# A nanobody against a DOMON-like protein, swap by swap

Our target was a DOMON-like domain-containing protein from Synechococcaceae. Its site brought together a helical tryptophan and methionine, several strands, and loops bearing charged side chains.

The target sequence: MEPQLQPEAQSFTLVPFRSAPATPDHPTADPCLPGLSLTGFIQRLGPELRIHYCLRAPLAELLVPPPAQQPQRCDGLWMHTCLEAFLAVEGDDRYWEINLSPSGDWNVYRLEGYRLGLTPEASVRALPFLSQQSPQQLELAFHCHLPPPLAAAASVQVGISAVIEHRGGALSTWALDHPGPEADFHRREGFLLRI

The starting nanobody: QVQLVESGGRLVQTGGSLRLSCAASGDISDNYYMGWFRQAPGKEREFVAAINGKGDSTYYADSVAGRFTISRDNAKNTVALQMNSLKPEDTAIYYCAAFFHHSPNRGFAYWGQGTQVTVSS

Folding the sequences together gives this model.
């Protein structure tokens, strides 16, 4: 049997976090847009990570940042519509967070442990991206040269998530899985893919 | 542990200005955002404005952009919200919050008790 020379792309589907069911005394704040779906695929080619997201929804019902003329590293992108990936190596407390706005603004952070020691990842200086949109669909893709500890690893654990801002300003949170009582993309239990 | 105390809420007329302040006690690292949320009667709490830990990036809800300005003084451990061109729709209890990076559901936030802002016609 010949060894596989190129890894296949892995498809994913994100699921929304759902708050506790509404009651007459405590209405849910979860935004609801029937037919909204978030899918995509991920591939690792040597030291390079590639992710493609496909958001299907009537985009008029969402708040999608317009393309920036010169995309930059930015903090706080997750306060608006933001596509995300989390990367870790098993047995290492460190992990990385990738944020990409539909505008092309981006960040890559390193964390030294669960929600600790957040700093920008200096080895990443750009996050090349492509975006296409129509009234019913946003496609967004990026590639990232992996930081050295991830590039050296034979296997990288990946969490994939997104924050979607709806008309009116409410946010919905999407991930491969929601292992805890809050929408918390930083939980390692949710890093369900291997590349 | 972090405690947040808001001040400055009062009655103002439409078109007026008001400055809210929030003092934090305890250590907040520069990985914490500080910001303001508001809740009008019968509505859900909504985001108003935030500023990052270093104070060099600001974020505003569309409904207040261009009218409100957030600022942060890390030496005094305070955040302020300058509110100009106030409208009756800005009437709400305003809550100060401190939240860690990436807290879109606000489950990892500290909250103040709120200060009432009322904008009369």
């Amino acid at each position: 049997m010949e060894p596989q020379l190129q890894p296949e792309a892995q498809s994913f589907t994100l699921v929304p976090f759902r708050s506790a069911p509404a009651t007459p005394d405590h209405p849910t704040a979860d935004p609801c847009l029937p037919g909204l779906s978030l899918t995509g695929f991920i591939q690792r080619l040597g030291p390079e990570l590639r992710i493609h997201y496909c958001l299907r929804a009537p985009l008029a019902e969402l708040l999608v940042p317009p393309p920036a003329q010169q995309p930059q590293r930015c903090d706080g992108l997750w306060m608006h519509t933001c596509l995300e990936a989390f990367l870790a190596v098993e047995g290492d407390d460190r992990y990385w967070e990738i944020n990409l706005s539909p505008s092309g603004d981006w960040n890559v952070y390193r964390l030294e442990g669960y929600r600790l020691g957040l700093t920008p990842e200096a080895s990443v200086r750009a996050l090349p991206f492509l975006s296409q949109q129509s009234p019913q669909q946003l496609e967004l893709a990026f590639h990232c040269h992996l930081p050295p500890p991830l590039a050296a690893a034979a296997s990288v654990q990946v969490g994939i998530s997104a924050v979607i801002e709806h008309r009116g300003g409410a946010l919905s949170t999407w991930a491969l899985d929601h292992p805890g009582p809050e929408a918390d993309f930083h939980r390692r239990e949710g890093f369900l893919l291997r590349i | 542990q972090v405690q947040l105390v808001e001040s400055g809420g009062r009655l103002v007329q439409t078109g007026g200005s008001l400055r809210l302040s929030c003092a934090a006690s305890g250590d907040i690292s520069d990985n914490y955002y500080m910001g303001w949320f508001r809740q009008a009667p019968g509505k859900e709490r909504e985001f108003v404005a935030a500023i990052n830990g270093k104070g060099d990036s600001t974020y505003y809800a569309d409904s207040v952009a261009g009218r409100f300005t957030i600022s942060r003084d890390n030496a005094k451990n305070t955040v302020a919200l300058q509110m100009n061109s106030l409208k009756p729709e800005d009437t709400a209890i305003y809550y100060c919050a401190a939240f860690f990076h990436h807290s879109p559901n606000r489950g990892f936030a500290y909250w103040g008790q709120g200060t009432q802002v009322t904008v009369s016609s």

Every complex here was modelled, and every binding outcome was predicted from those models rather than measured. Numbering runs sequentially along each chain, without an antibody scheme.

At the outset, the binder's Tyr33, Tyr59 and Phe99 gathered around the target's Met79. The binder's CDR3 loop set His101, His102 and Pro104 against target Trp78, while its Phe100 and Phe108 met target Arg115.

## H101E/R106E

Following H101E/R106E, the complex showed severely impaired predicted binding. The binder's His101 had hydrogen-bonded to target Trp78 and Glu97 and rested against Tyr109 and Leu118, whereas binder Arg106 only grazed the surface. The variant could not be placed reliably. A carboxylate beside target Glu97 would plausibly be repelled, although the swaps were not separated.

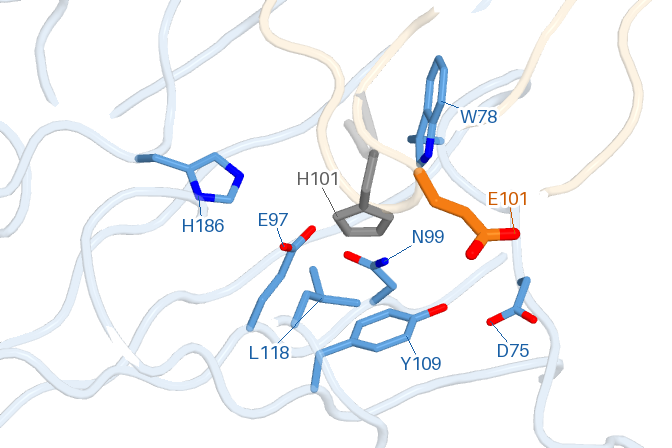
H101E near target Trp78, Glu97 and Tyr109, with the old side chain gray, the new one orange and target residues blue. The close-ups each come from a single predicted structure, whose polar contacts are dashed; the description keeps to bonds found in a majority of the models.

## P104V

Honestly, the P104V mutant looked like a wash in the prediction. In CDR3, Pro104 had nestled against the target's Trp78, Val163 and Thr173. Valine lost touch with Val163 but kept the others, so another small nonpolar residue apparently served. The starting design remained the running best.

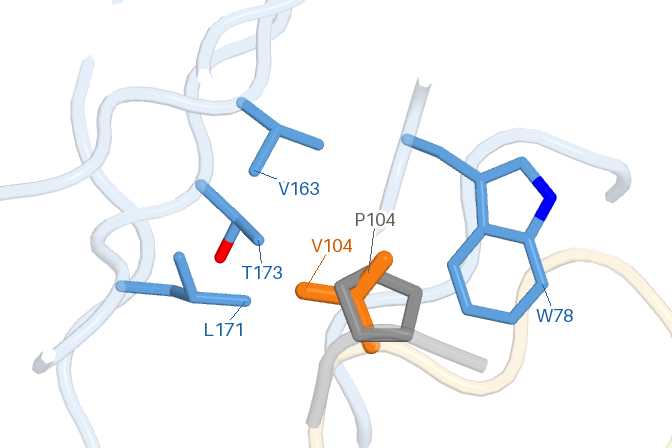
P104V beside target Trp78, Val163 and Thr173.

## Y59F/H102S

Next came Y59F/H102S, and the result was a predicted tighter binder than the running best. In CDR2, Phe59 gave up tyrosine's hydrogen bond to the target's Asp75 backbone but still lay against Asp75, Gly76 and Met79. In CDR3, His102 had contacted target Trp78, Glu84, Phe185 and His186. The smaller serine lost the hydrogen bond to Glu84 and made one to His186, keeping the backbone bond to target Arg115.

The binder's Asn105 also lost its hydrogen bonds to the target. Perhaps serine fitted well enough to outweigh these losses, but this variant could not divide the credit. Both swaps were carried forward.

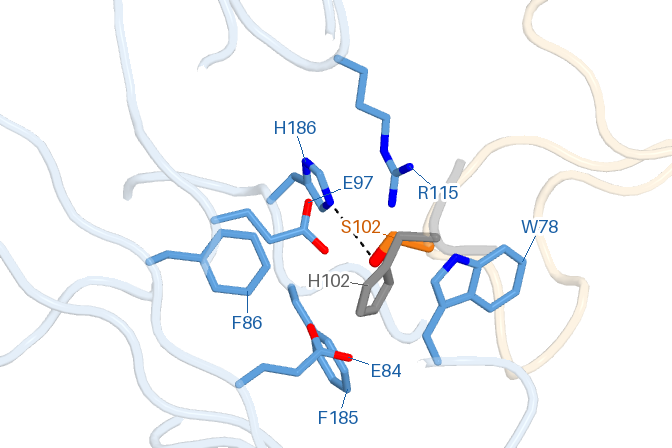
H102S among target Glu84, Arg115, Phe185 and His186.

## P104K

In comparison to the running best, the binder carrying P104K showed essentially no change in predicted affinity. Lysine kept proline's contacts with target Trp78 and Thr173, presumably through its hydrocarbon stem, but not with Val163. The binder's His101 leaned onto target Trp78, while it and binder Ser102 lost their backbone bonds to target Arg115. Proline stayed.

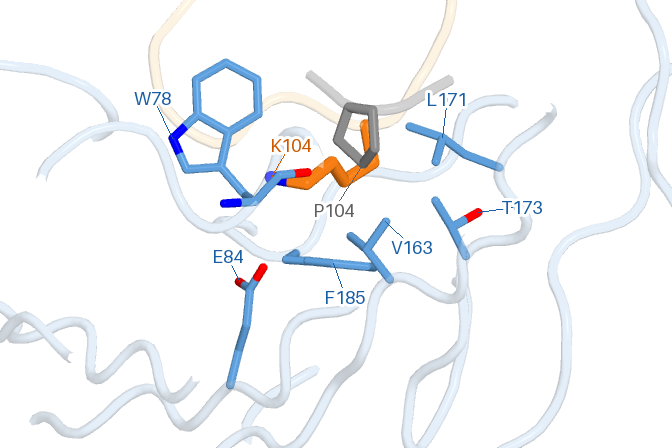
P104K beside target Trp78, Val163 and Thr173.

## H101D/F108L

H101D/F108L was predicted to render the binder far less potent at binding the target. The binder's His101 had bonded to target Trp78 and Glu97, and its Phe108 had lain against target Arg115, Glu182 and Asp184. No dependable arrangement emerged, and the variant was dropped. Again an acid at 101 may have been repelled by target Glu97, though losing the ring at 108 could also have mattered.

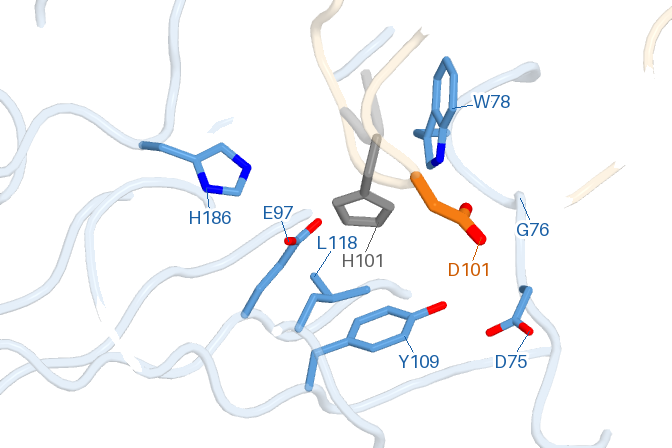
H101D near target Trp78, Glu97, Tyr109 and Leu118.

## S103D/G107N

For the S103D/G107N variant, the computed verdict was an improved binder. In CDR3, Asp103 only brushed target Trp78 and Arg115, as serine had. The binder's Gly107 had hardly reached target Glu182, but asparagine supplied an amide that lay against it and formed a hydrogen bond. Binder Asn31 also gained a bond to the target's Leu118 backbone. These contacts may have helped, as might an acid near target Arg115. Both swaps joined the running best.

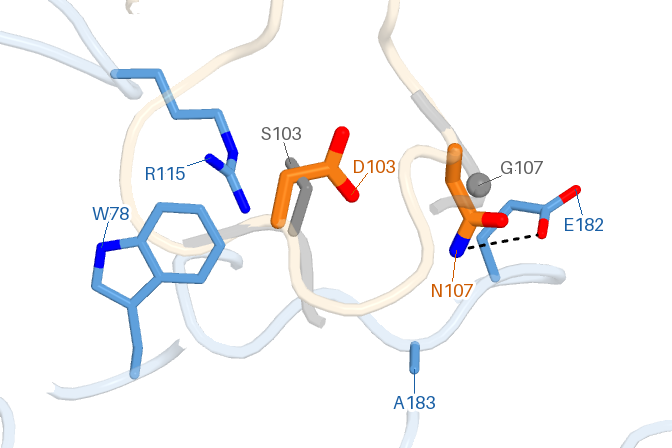
G107N and S103D with target Trp78, Arg115 and Glu182.

## N31H/F99L

Following N31H/F99L, the modelled complex showed impaired binding. In CDR1, Asn31 had hydrogen-bonded to the target backbone at Arg115 and Leu118, and histidine kept only the latter bond. In CDR3, Leu99 scarcely reached target Trp78 and Met79, which phenylalanine had covered. Elsewhere, binder Asn105 gained a bond to target Thr173, and binder Asn107 traded target Glu182 for the Ala183 backbone. Either the lost amide or the lost ring could explain the setback, and neither swap was kept.

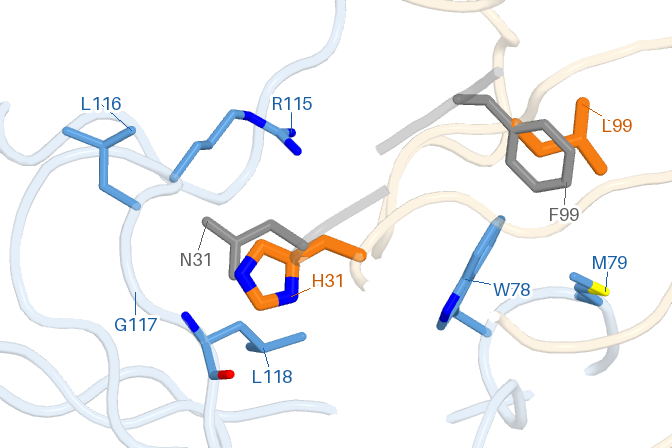
N31H/F99L with target Trp78, Met79, Arg115 and Leu118.

## P104V in the new background

Honestly, the predicted effect of P104V looked like a wash here too. Valine touched target Val163, Leu171 and Thr173, giving up proline's contact with Trp78, and binder Ser102 lost its backbone bond to target Arg115. One nonpolar contact seemed to replace another, and the running best stood.

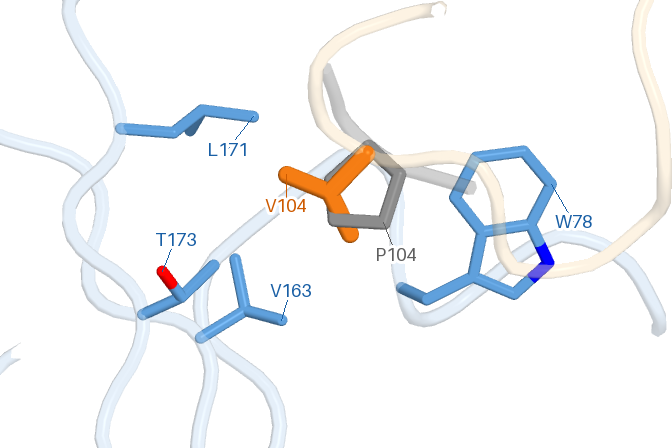
P104V with target Trp78, Val163, Leu171 and Thr173.

## F100I

Then it was the turn of F100I, which gave a predicted tighter binder than the running best. At this CDR3 position, phenylalanine and isoleucine both rested against target Arg115, and the swap cost binder Asn107 its hydrogen bond to target Glu182. The contacts did not explain the gain, although a compact, branched side chain may have suited the loop's shape. Ile100 was carried forward.

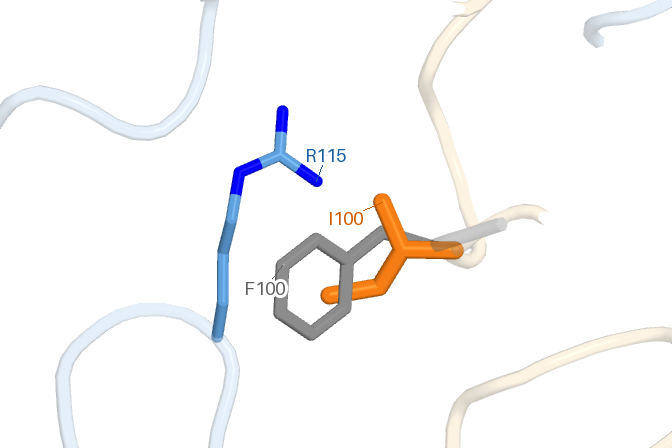
F100I beside target Arg115.

## N31D

Compared with the running best, the binder carrying N31D showed a loss of predicted affinity. Its Asn31 had bonded to the target backbone at Arg115 and Leu118, whereas aspartate held no lasting contact. The two are nearly the same shape, but only asparagine's side chain can donate hydrogen bonds, which is probably what this stretch of backbone required. Asparagine stayed.

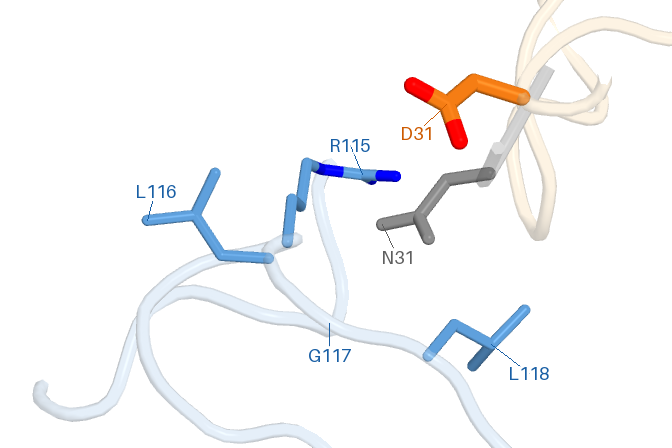
N31D along the target loop from Arg115 to Leu118.

## P104Y

P104Y was expected to leave the binder less potent at binding than the running best. Tyrosine kept proline's contacts, reached target Phe185 and hydrogen-bonded to target Glu84. Despite these and other new contacts, the binder's Asn31 and Ile100 lost their hold on target Arg115. The bulky ring may have nudged the binder away from that loop, and the swap was not kept.

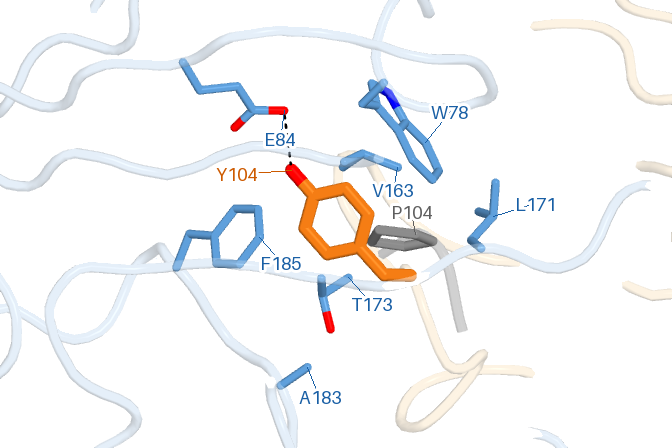
P104Y among target Trp78, Glu84, Val163, Thr173 and Phe185.

## S102T/P104F

For S102T/P104F, the predicted verdict was a greatly impaired binder. Its Ser102 had bonded to target His186, and its Pro104 had fitted against target Trp78, Val163 and Thr173. The variant found no trustworthy placement and was set aside. An extra methyl and a large ring may have crowded this part of CDR3, though neither was tested alone.

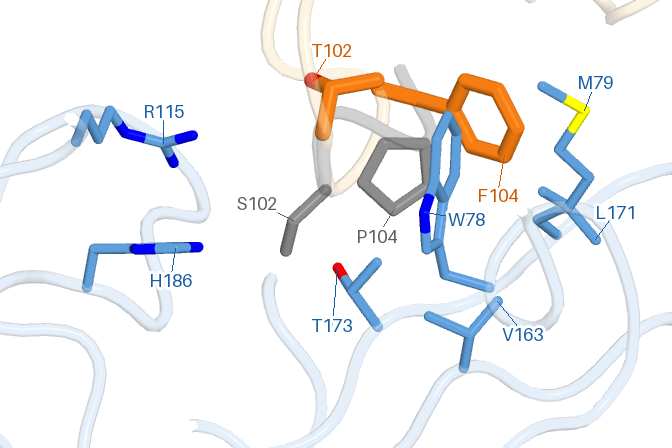
S102T/P104F near target Trp78, Val163, Thr173 and His186.

## N31D/S102H

Following N31D/S102H, predicted binding fell sharply. The binder's Asp31 again lost asparagine's hold on the target backbone. Binder His102 recovered its original contacts, including the bond to target Glu84, while binder Asn52 lost its bond to target Asp75. Because N31D alone had cost less, serine appeared preferable at 102, at least in this background, even though histidine touched more of the target. Neither swap was kept.

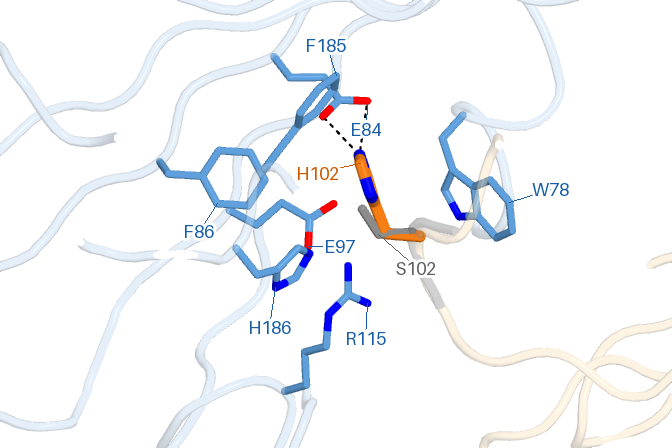
S102H among target Trp78, Glu84, Phe185 and His186.

## Y33R

Honestly, the Y33R mutant looked like a large step backward in the model. In CDR1, Tyr33 had hydrogen-bonded to the target's Gly76 backbone and pressed against Trp78 and Met79. With arginine, no convincing binding arrangement appeared. A flexible, charged side chain was probably a poor substitute for a ring on this nonpolar patch, and tyrosine stayed.

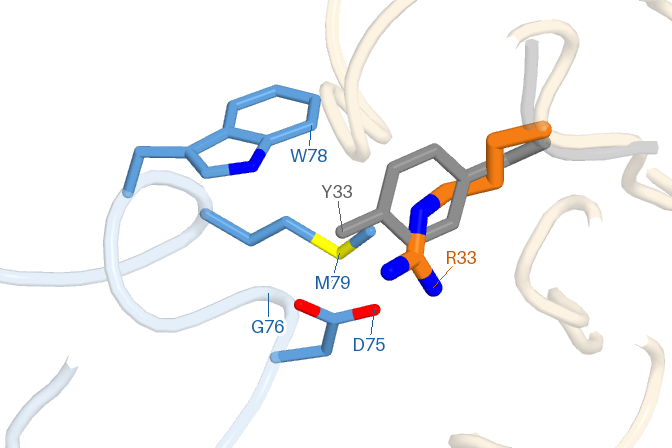
Y33R, laid onto the earlier design's pose, near target Gly76, Trp78 and Met79.

## I100V/F108P

With I100V/F108P under evaluation, the prediction was a far looser binder than the running best. The binder's shorter Val100 only skimmed target Arg115, and its Pro108 made no stable contact where phenylalanine had met target Asp184. Some contacts appeared elsewhere, but binder Asn31 lost part of its grip and binder Tyr33 left target Met79. Lost bulk, or a backbone constrained by proline, may have unsettled CDR3. The variant was dropped.

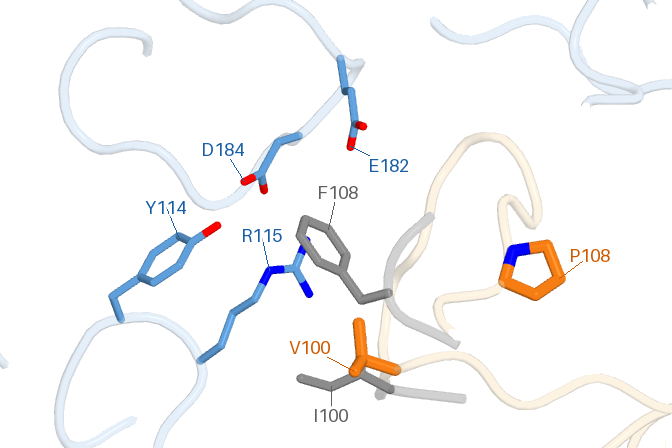
I100V/F108P with target Arg115, Glu182 and Asp184.

## Y59F/F100I/H102S/S103D/G107N

The overall best design combined these swaps. It was predicted to bind far better than the start, with a confidently modelled interface.

Its sequence: QVQLVESGGRLVQTGGSLRLSCAASGDISDNYYMGWFRQAPGKEREFVAAINGKGDSTFYADSVAGRFTISRDNAKNTVALQMNSLKPEDTAIYYCAAFIHSDPNRNFAYWGQGTQVTVSS

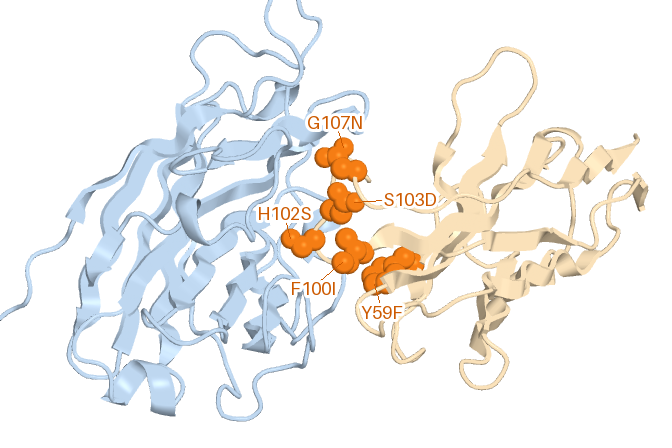
The whole final complex, with the target pale blue, the binder pale orange and side chains that differ from the start as orange spheres.

So what did this target want? Around its Gly76, Trp78 and Met79, the predictions favored aromatic binder residues: Tyr33, Phe59 and Phe99, with the hydroxyl at 59 apparently dispensable. Along the target loop from Arg115 to Leu118, they favored a hydrogen-bonding amide at binder position 31 and isoleucine over phenylalanine at 100.

In the middle of CDR3, the favored design kept His101 bonded to target Trp78 and Glu97, and placed a small serine at 102 beside target His186. Binder position 104 tolerated proline, valine or lysine. The binder's Asp103 and Asn107 helped as a pair, and its Phe108 remained against target Asp184.

The predictions argued against aspartate at binder position 31, arginine at 33 and tyrosine at 104. On the less certain evidence of paired swaps, they also disfavored acids at 101, larger residues at 102, phenylalanine at 104, and removing the rings at 99 or 108. Extra contacts did not reliably improve predicted binding, so a new side chain was best judged by what happened across the whole interface.